# Editing a nanobody against a Pseudomonas Cro/CI family regulator

Our target was a Cro/CI family transcriptional regulator from Pseudomonas.

Target sequence: MRPEEILIPQYDVRGAMGHGQVPADYNEAIRNLVIREDVLREKGVTYTSPEALAMITGWGQSMEGTINDKDPVIVDRGVNEFIGEGVYVLTWHGLLYIKRVQQKDAEHFWLISDNPKNKDLEARIEDVTIHAKVLLVWNAKKV

Starting nanobody, numbered sequentially along the chain: EVQLVESGGGLVQAGGSLRLSCVASGITSSLDSVAWYRQPPGNERDWVATIGSAKTNYADSVKGRFTVSRDNAKNTLYLQMNSLEPEDTATYYCWDFWDNIWGQGTLVTVSS

Computed backbone of the complex, before any changes:
């Protein structure tokens, strides 16, 4: 691996999903990503450290339009708290989610589904554990 | 290889206290996304608490009675359980989110 390159390992999120969260057709097409740091910089991506980066496979329909089912997603595991509006990997009441998070008030978050067919959820800040921030999504399109 | 080992379980009377330990060994990067779960006899595992880098989150059923703390020098998480009730009877597990590692569990029995 060249000095300008970062290895971003695939993380299998199925182990972190609760019973019934794993989609029947969940499948990871990409195992690891080696990428040049300047490619990330060109996309405006900043991160806590290269070692904190992980790749996960998106699932479900709630973030459709931003993260489609099975899209590769790069996350920063070094972000373990809310640091402003963004898309986060989080657990809430023991279940795993990828949601856009906004602070509603001093005691609550909005957990936002970017798919307009889904309803936004109000969550107490004390009930949400943030595991990572989503930095980059690869949307594959048929042409 | 990363491993999590729980200890400190046992039999205790209602109203009593216990402190559980979860010792991490290997290369676990941090304790920032480790959770305590419990499995009551004949039931599914329930989330109890998650320790994060900034704050700890608790299930409503244990809030105010249970406290999670860490000793990073020993790679150990603690679960201090006070005012125990018979409903707290369960096998208690620690779990690391990013490594996807469960401990073997430690049994807590609360007698009335």
């Amino acid at each position: 691996m060249r000095p300008e390159e970062i290895l971003i390992p695939q993380y299998d999120v199925r182990g972190a999903m609760g019973h019934g969260q794993v989609p029947a057709d969940y499948n990871e097409a990409i195992r690891n990503l080696v990428i040049r740091e300047d490619v990330l910089r060109e996309k405006g991506v900043t991160y806590t450290s290269p070692e904190a980066l992980a790749m996960i496979t998106g699932w479900g329909q709630s973030m459709e339009g931003t993260i489609n089912d099975k899209d590769p997603v790069i996350v920063d595991r070094g972000v373990n708290e809310f640091i402003g509006e963004g898309v986060y990997v989080l657990t809430w009441h023991g279940l795993l989610y990828i949601k856009r998070v906004q602070q509603k008030d001093a005691e609550h978050f909005w957990l936002i589904s970017d798919n307009p067919k889904n309803k936004d959820l109000e969550a107490r800040i004390e009930d949400v554990t943030i595991h990572a921030k989503v930095l980059l999504v690869w949307n594959a399109k048929k042409v | 290889e990363v491993q999590l080992v729980e200890s400190g379980g046992g039999l205790v009377q209602a109203g009593g206290s216990l402190r559980l330990s979860c010792v991490a060994s290997g290369i676990t990067s941090s304790l920032d996304s480790v959770a305590w779960y419990r499995q009551p006899p004949g039931n599914e595992r329930d989330w109890v608490a998650t320790i994060g880098s900034a704050k700890t989150n608790y299930a409503d059923s244990v809030k105010g009675r249970f406290t999670v703390s860490r000793d990073n020098a020993k790679n150990t998480l603690y679960l201090q359980m006070n005012s125990l009730e018979p409903e707290d009877t369960a096998t208690y597990y620690c779990w690391d989110f990013w490594d996807n590692i469960w401990g073997q569990g430690t049994l807590v029995t609360v007698s009335s």

Every structure and outcome you will meet here was predicted by a model, and none was checked at the bench.

## 1. S29D+S33K+T50Y+K55Y

We began with four edits to the nanobody, S29D+S33K in CDR1 and T50Y+K55Y in CDR2. The starting design had no reliable placement on the target, so the old residues had no identifiable partners. This mutant was inferior by the score. Its placement was also uncertain, and no single edit could be blamed.

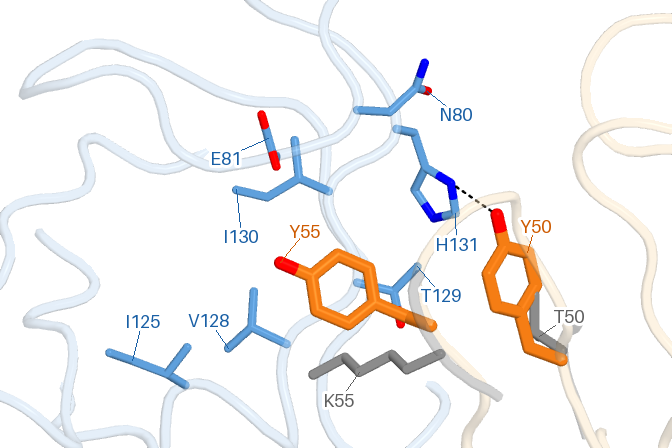
K55Y and T50Y near target N80, I125, T129 and H131, with the old binder laid onto the new pose, old side chains gray, new ones orange and target residues blue. Here and below, any dashes link polar atoms that lie close in one sampled model; the text counts only contacts that most of the models share.

## 2. N100D

Next, N100D turned a CDR3 amide, whose contacts were unknown, into an acid. Predicted binding was reduced relative to the start. The shape had hardly changed, but we had no trustworthy complex in which to examine the added charge.

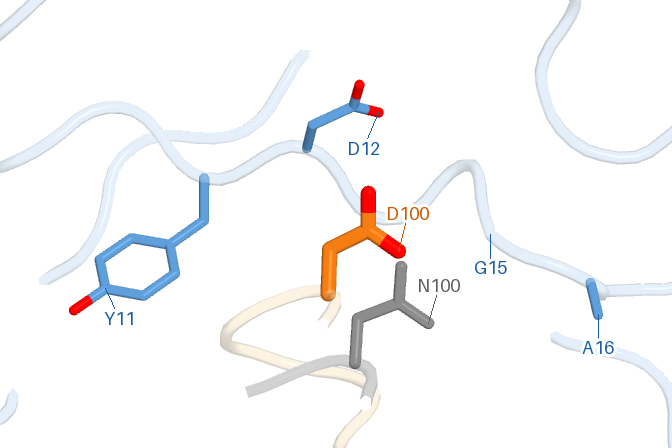
N100D with target Y11, D12, G15 and A16.

## 3. N57M

Over in CDR2, N57M exchanged another asparagine without known partners for a longer, hydrophobic side chain. The calculation disfavored it. With the binding geometry still unresolved, the cause remained open.

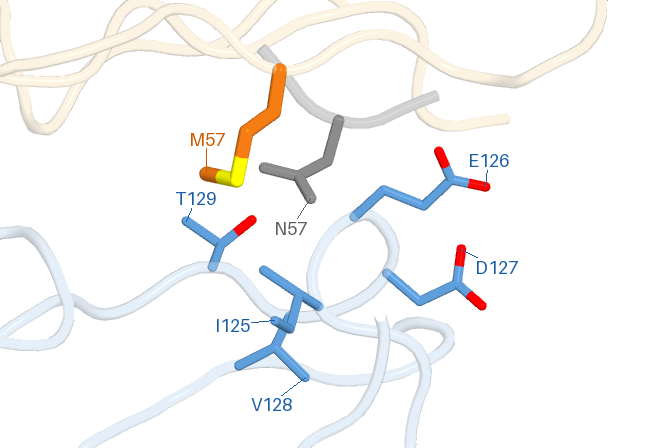
N57M beside target residues I125 through T129.

## 4. S29T+S33T+K55Y+F97N

This mutant altered all three loops of the unplaced starting design: S29T+S33T in CDR1, K55Y in CDR2 and F97N in CDR3. By the score, it was inferior to the start. No dependable interface emerged to tell us why.

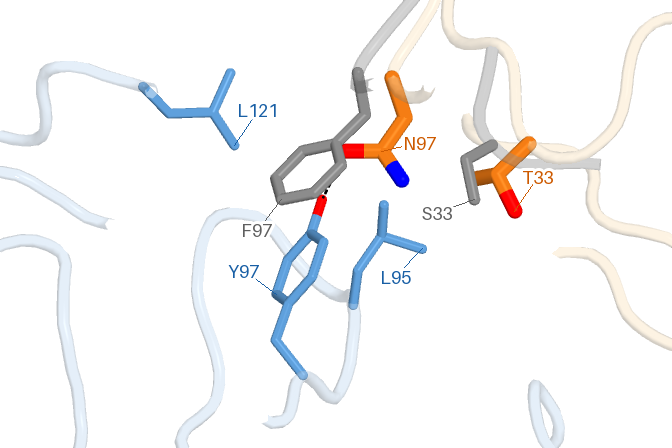
F97N and S33T with target L95, Y97 and L121, the old binder superimposed on the new pose.

## 5. S33K

What about S33K alone? It put a long, positive side chain in place of a small CDR1 serine whose contacts we could not yet assign. Predicted binding was reduced, again without a credible structure, and we kept the starting design.

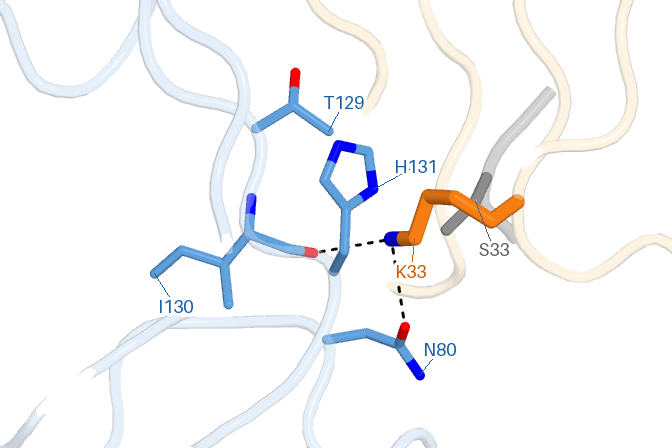
S33K near target N80, T129, I130 and H131.

## 6. F97L

Then came F97L, which replaced a CDR3 phenylalanine, also without assigned partners, with the smaller leucine. The calculation strongly favored this mutant, and it became the best design so far.

Now we had an interface to read. The binder's L97 rested against target V13, L96 and H131. Leucine plausibly fitted a patch that was awkward for a rigid aromatic ring. Polar asparagine would have offered less hydrophobic surface, although we saw it only alongside other edits.

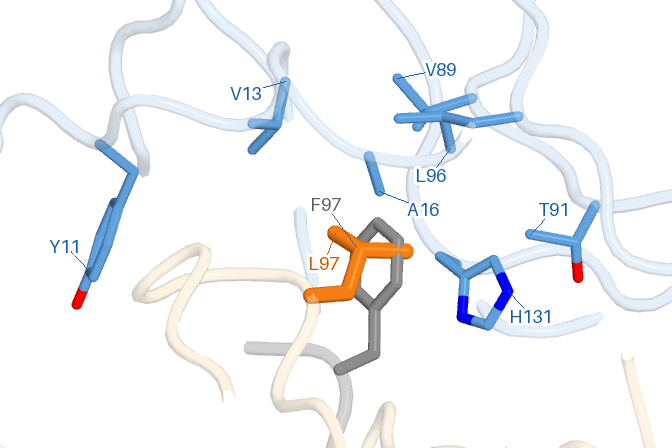
F97L among target residues including V13, L96 and H131.

## 7. A54V

With L97 carried forward, A54V enlarged a CDR2 alanine that just grazed target N80. Predicted binding was essentially unchanged, and the edit was not kept. Valine likewise only brushed N80, apparently adding little. Elsewhere, binder K63 approached the similarly charged target R124, and binder L97 lost contact with target L96.

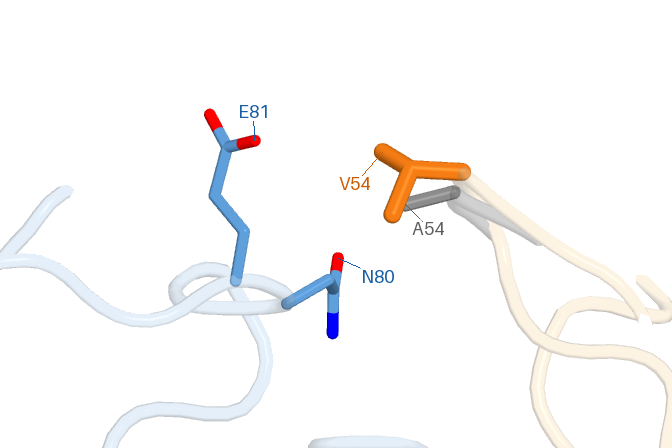
A54V beside target N80 and E81.

## 8. S53D

One position back, S53D changed a serine that lay against target N80 and hydrogen-bonded to it. This mutant was far inferior by the score to the best design so far.

Aspartate kept the packing but lost the hydrogen bond, while binder N57 gained contact with target D127. The lost bond may have mattered, but so may the charge: a carboxylate is costly to pull out of water, and the next target residue was the acidic E81.

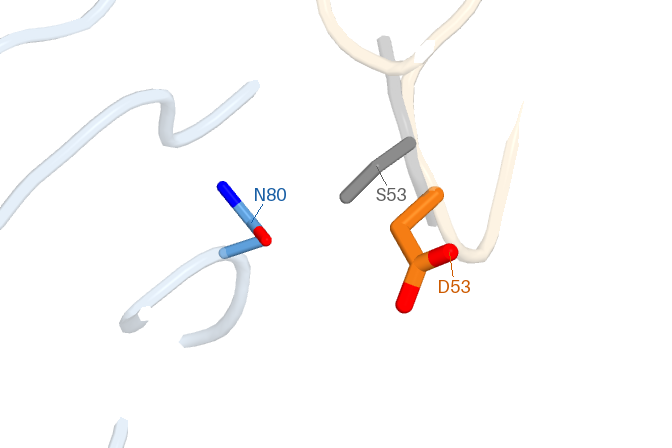
S53D with target N80.

## 9. D99L

In CDR3, D99L replaced an aspartate that scarcely reached target Y11. Predicted binding was improved, making F97L+D99L the best design so far. Leucine settled against Y11, and binder N57 picked up contact with target D127. The likely lesson was that the tyrosine ring suited a hydrophobic neighbor better than a charged one.

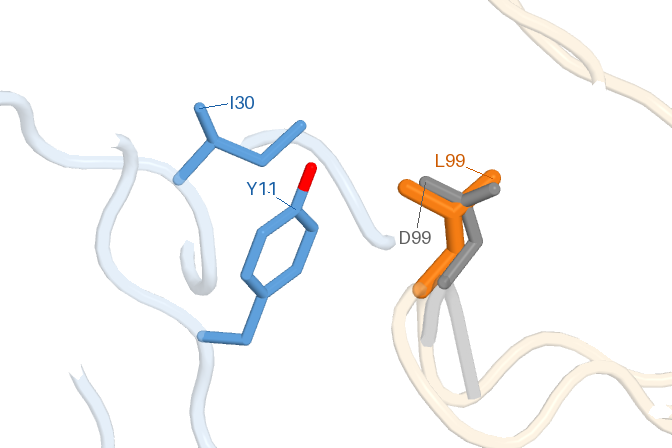
D99L with target Y11 and I30.

## 10. L31F

On that background, L31F enlarged a CDR1 leucine that had no persistent contact with the target. The calculation had no real preference, so leucine stayed. Phenylalanine found no lasting partner either, which probably explained the tie, although binder K55 gained packing against target E126.

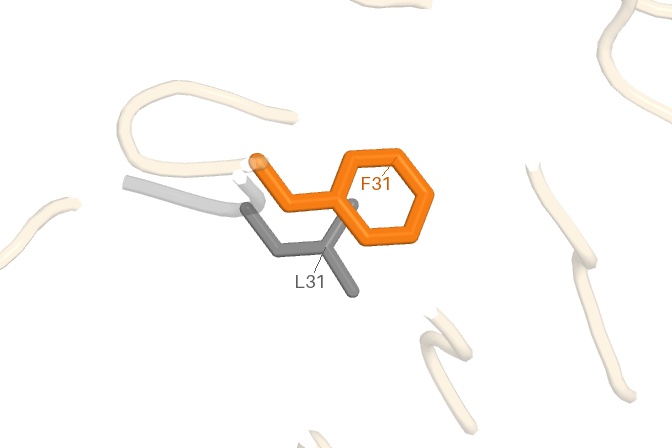
L31F, with no target residue near enough to draw.

## 11. K55L

K55L removed a CDR2 lysine that hydrogen-bonded to the backbone of target I125 and V128. Predicted binding was sharply reduced.

Leucine leaned on target E126, but its side chain could not donate hydrogen bonds to backbone carbonyls, and that was probably the main cost. Binder K63 also came near the positive target R124. A new contact between binder W95 and target M17 evidently did not compensate.

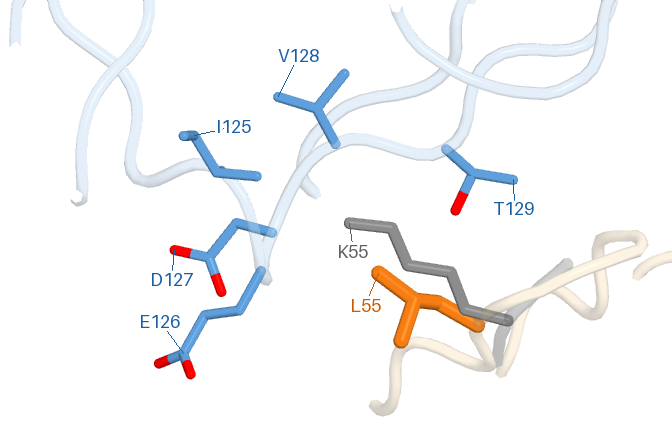
K55L alongside target residues I125 through T129.

## 12. N100I

Back in CDR3, N100I replaced an asparagine in glancing contact with target D12, G15 and A16. The mutant was heavily disfavored by the calculation.

Isoleucine did pack against target D12 and A16, but consider its neighbors: binder W98 lost target I56, and binder L99 lost target Y11. The branched side chain may have made its own contacts at the expense of the rest of the loop.

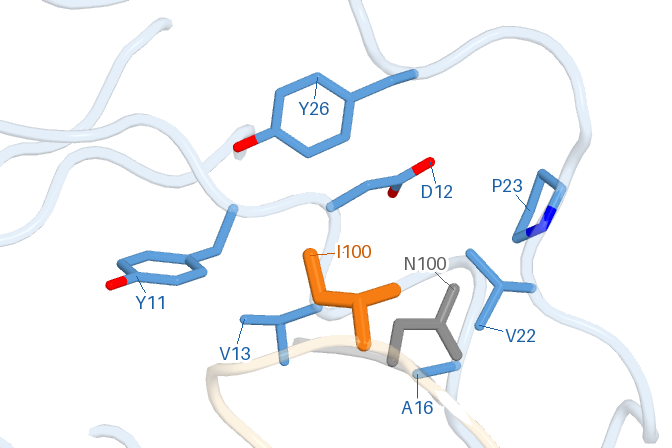
N100I with target residues including Y11, D12 and A16.

## 13. A54L

A54L put a longer side chain on the CDR2 alanine that skimmed target N80. The result was about level by the score, and the edit was left behind. Leucine reached target N80 and E81, while binder W95 lost its packing against target A16, so gain and loss may have cancelled.

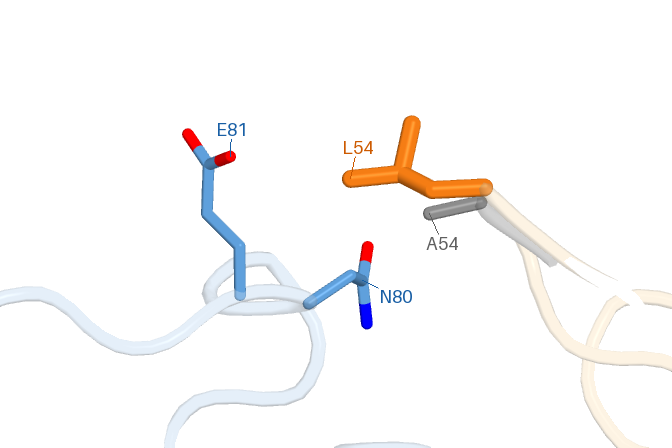
A54L next to target N80 and E81.

## 14. S33T+S53G+K55L+N100Y

Here four edits arrived together, S33T+S53G+K55L+N100Y. Binder S33 and S53 had packed against and hydrogen-bonded to target H131 and N80, respectively. Binder K55 had bonded to the backbone of target I125 and V128, and binder N100 had lightly touched target D12, G15 and A16.

Predicted binding was greatly reduced, and the nanobody could no longer be placed reliably. K55L was a natural suspect, having been costly alone, but we could not separate the contributions.

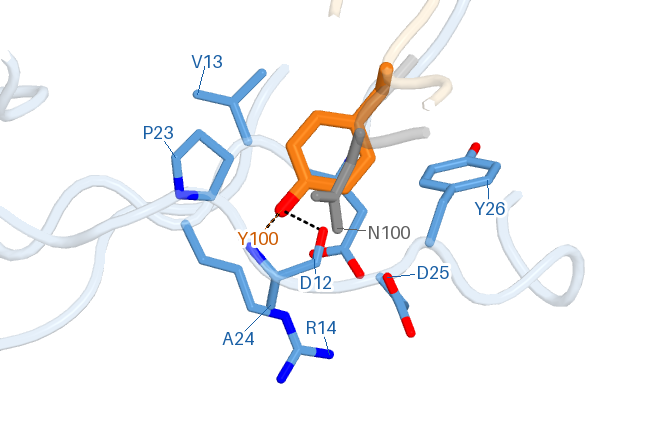
N100Y with target residues including D12, R14, P23 and Y26.

## 15. L99F

L99F offered an aromatic ring where the binder's CDR3 leucine already lay against target Y11. Predicted binding was practically unchanged, and leucine was retained. Phenylalanine met the same tyrosine, suggesting that either hydrophobic side chain could serve.

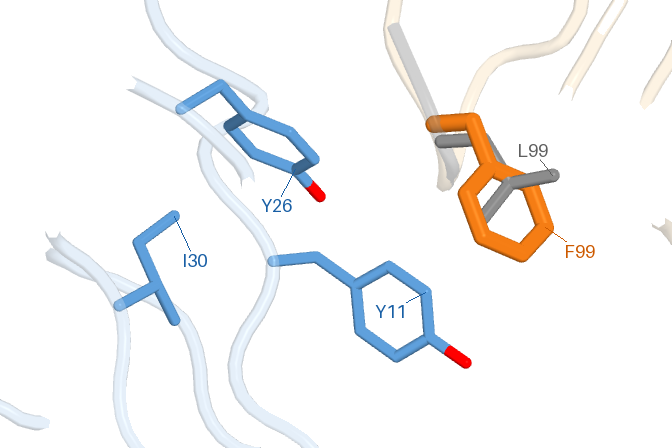
L99F near target Y11, Y26 and I30.

## 16. I101P

At the end of CDR3, I101P replaced an isoleucine with no regular partner on the target. The calculation disfavored this mutant.

Proline found no partner either, yet the nanobody shifted. Binder Y37 and S53 lost their hydrogen bonds to target G94 and N80, and binder W98 left target I56. Binder E44, T50 and K55 instead gained packing against target H19, T129 and E126, respectively. Proline's constrained backbone may have reshaped the loop and so disturbed distant contacts.

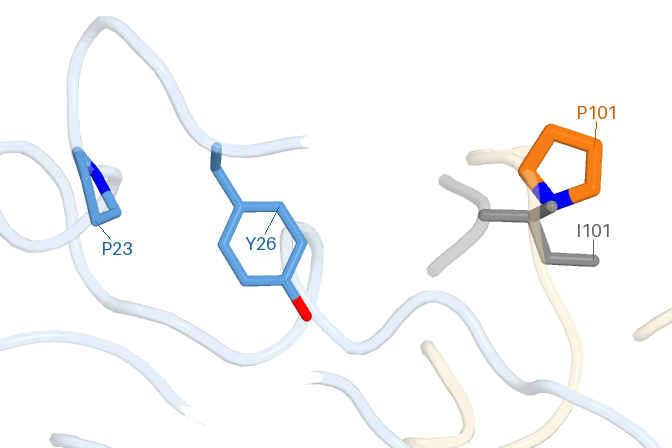
I101P with target P23 and Y26.

## 17. S30N+V34A+S53V+A54V

This mutant added S30N+V34A+S53V+A54V to F97L+D99L. In CDR1, S30 and V34 had made no sustained target contact. In CDR2, S53 had packed against and hydrogen-bonded to target N80, which binder A54 only grazed. The combination was superior by the score and was kept.

Binder N30 and A34 remained without steady partners. Both new valines packed against target N80, with the serine's hydrogen bond gone, and binder K55 gained packing against target E126 and T129. Snugger CDR2 packing may have outweighed the lost bond, which would point to charge as the trouble with S53D. Still, no single edit earned the credit, and A54V alone had made little difference earlier.

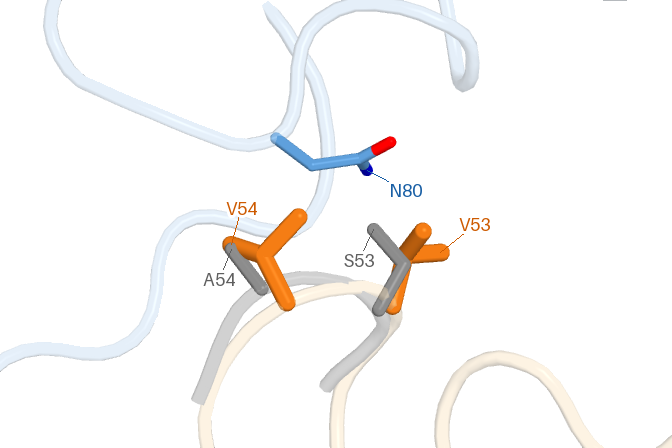
S53V and A54V beside target N80.

## The resulting design and what the target preferred

The best design overall was S30N+V34A+S53V+A54V+F97L+D99L. It was far superior to the start by the score, with a confidently predicted interface.

Its sequence: EVQLVESGGGLVQAGGSLRLSCVASGITSNLDSAAWYRQPPGNERDWVATIGVVKTNYADSVKGRFTVSRDNAKNTLYLQMNSLEPEDTATYYCWDLWLNIWGQGTLVTVSS

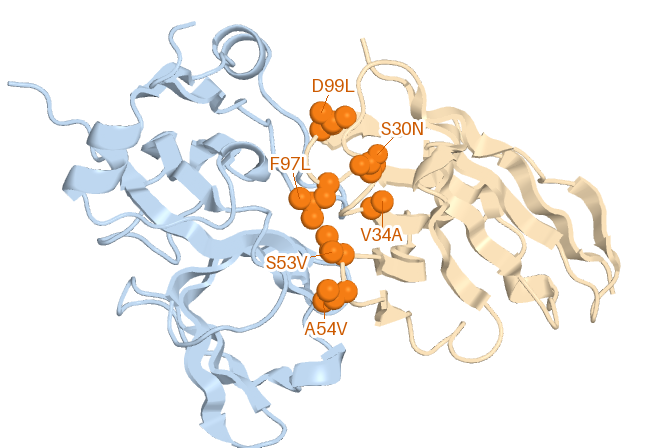
The whole final complex, with the target pale blue, the binder pale orange and side chains that differ from the start as orange spheres.

So what did the predictions favor? First came a hydrophobic CDR3. Leucine at binder position 97, against target L96 and H131, was much preferred to phenylalanine, whereas either served at 99 against target Y11. Binder W98 spanned target Y11, V13, I56, V75, R77, H131 and A132, and binder W95 met target A16. Neither tryptophan was edited, so their importance was inferred from contacts alone.

Second, the favored design kept its polar anchors. Binder K55 hydrogen-bonded to the backbone of target I125, E126 and V128, and binder N57 to target T129 and the E126 backbone. Binder S33 bonded to target H131, and binder N100 to the backbone of target D12. From the framework, Y37 bonded to the backbone of target G94, while W47 lay against target H93 and G94. Beside target N80, uncharged side chains suited binder positions 53 and 54, both valine in the end.

Finally, the predictions argued against aspartate at binder position 53, leucine at 55, isoleucine or aspartate at 100, and proline at 101. They favored hydrophobic packing where it left the backbone hydrogen bonds and the seating of CDR3 intact.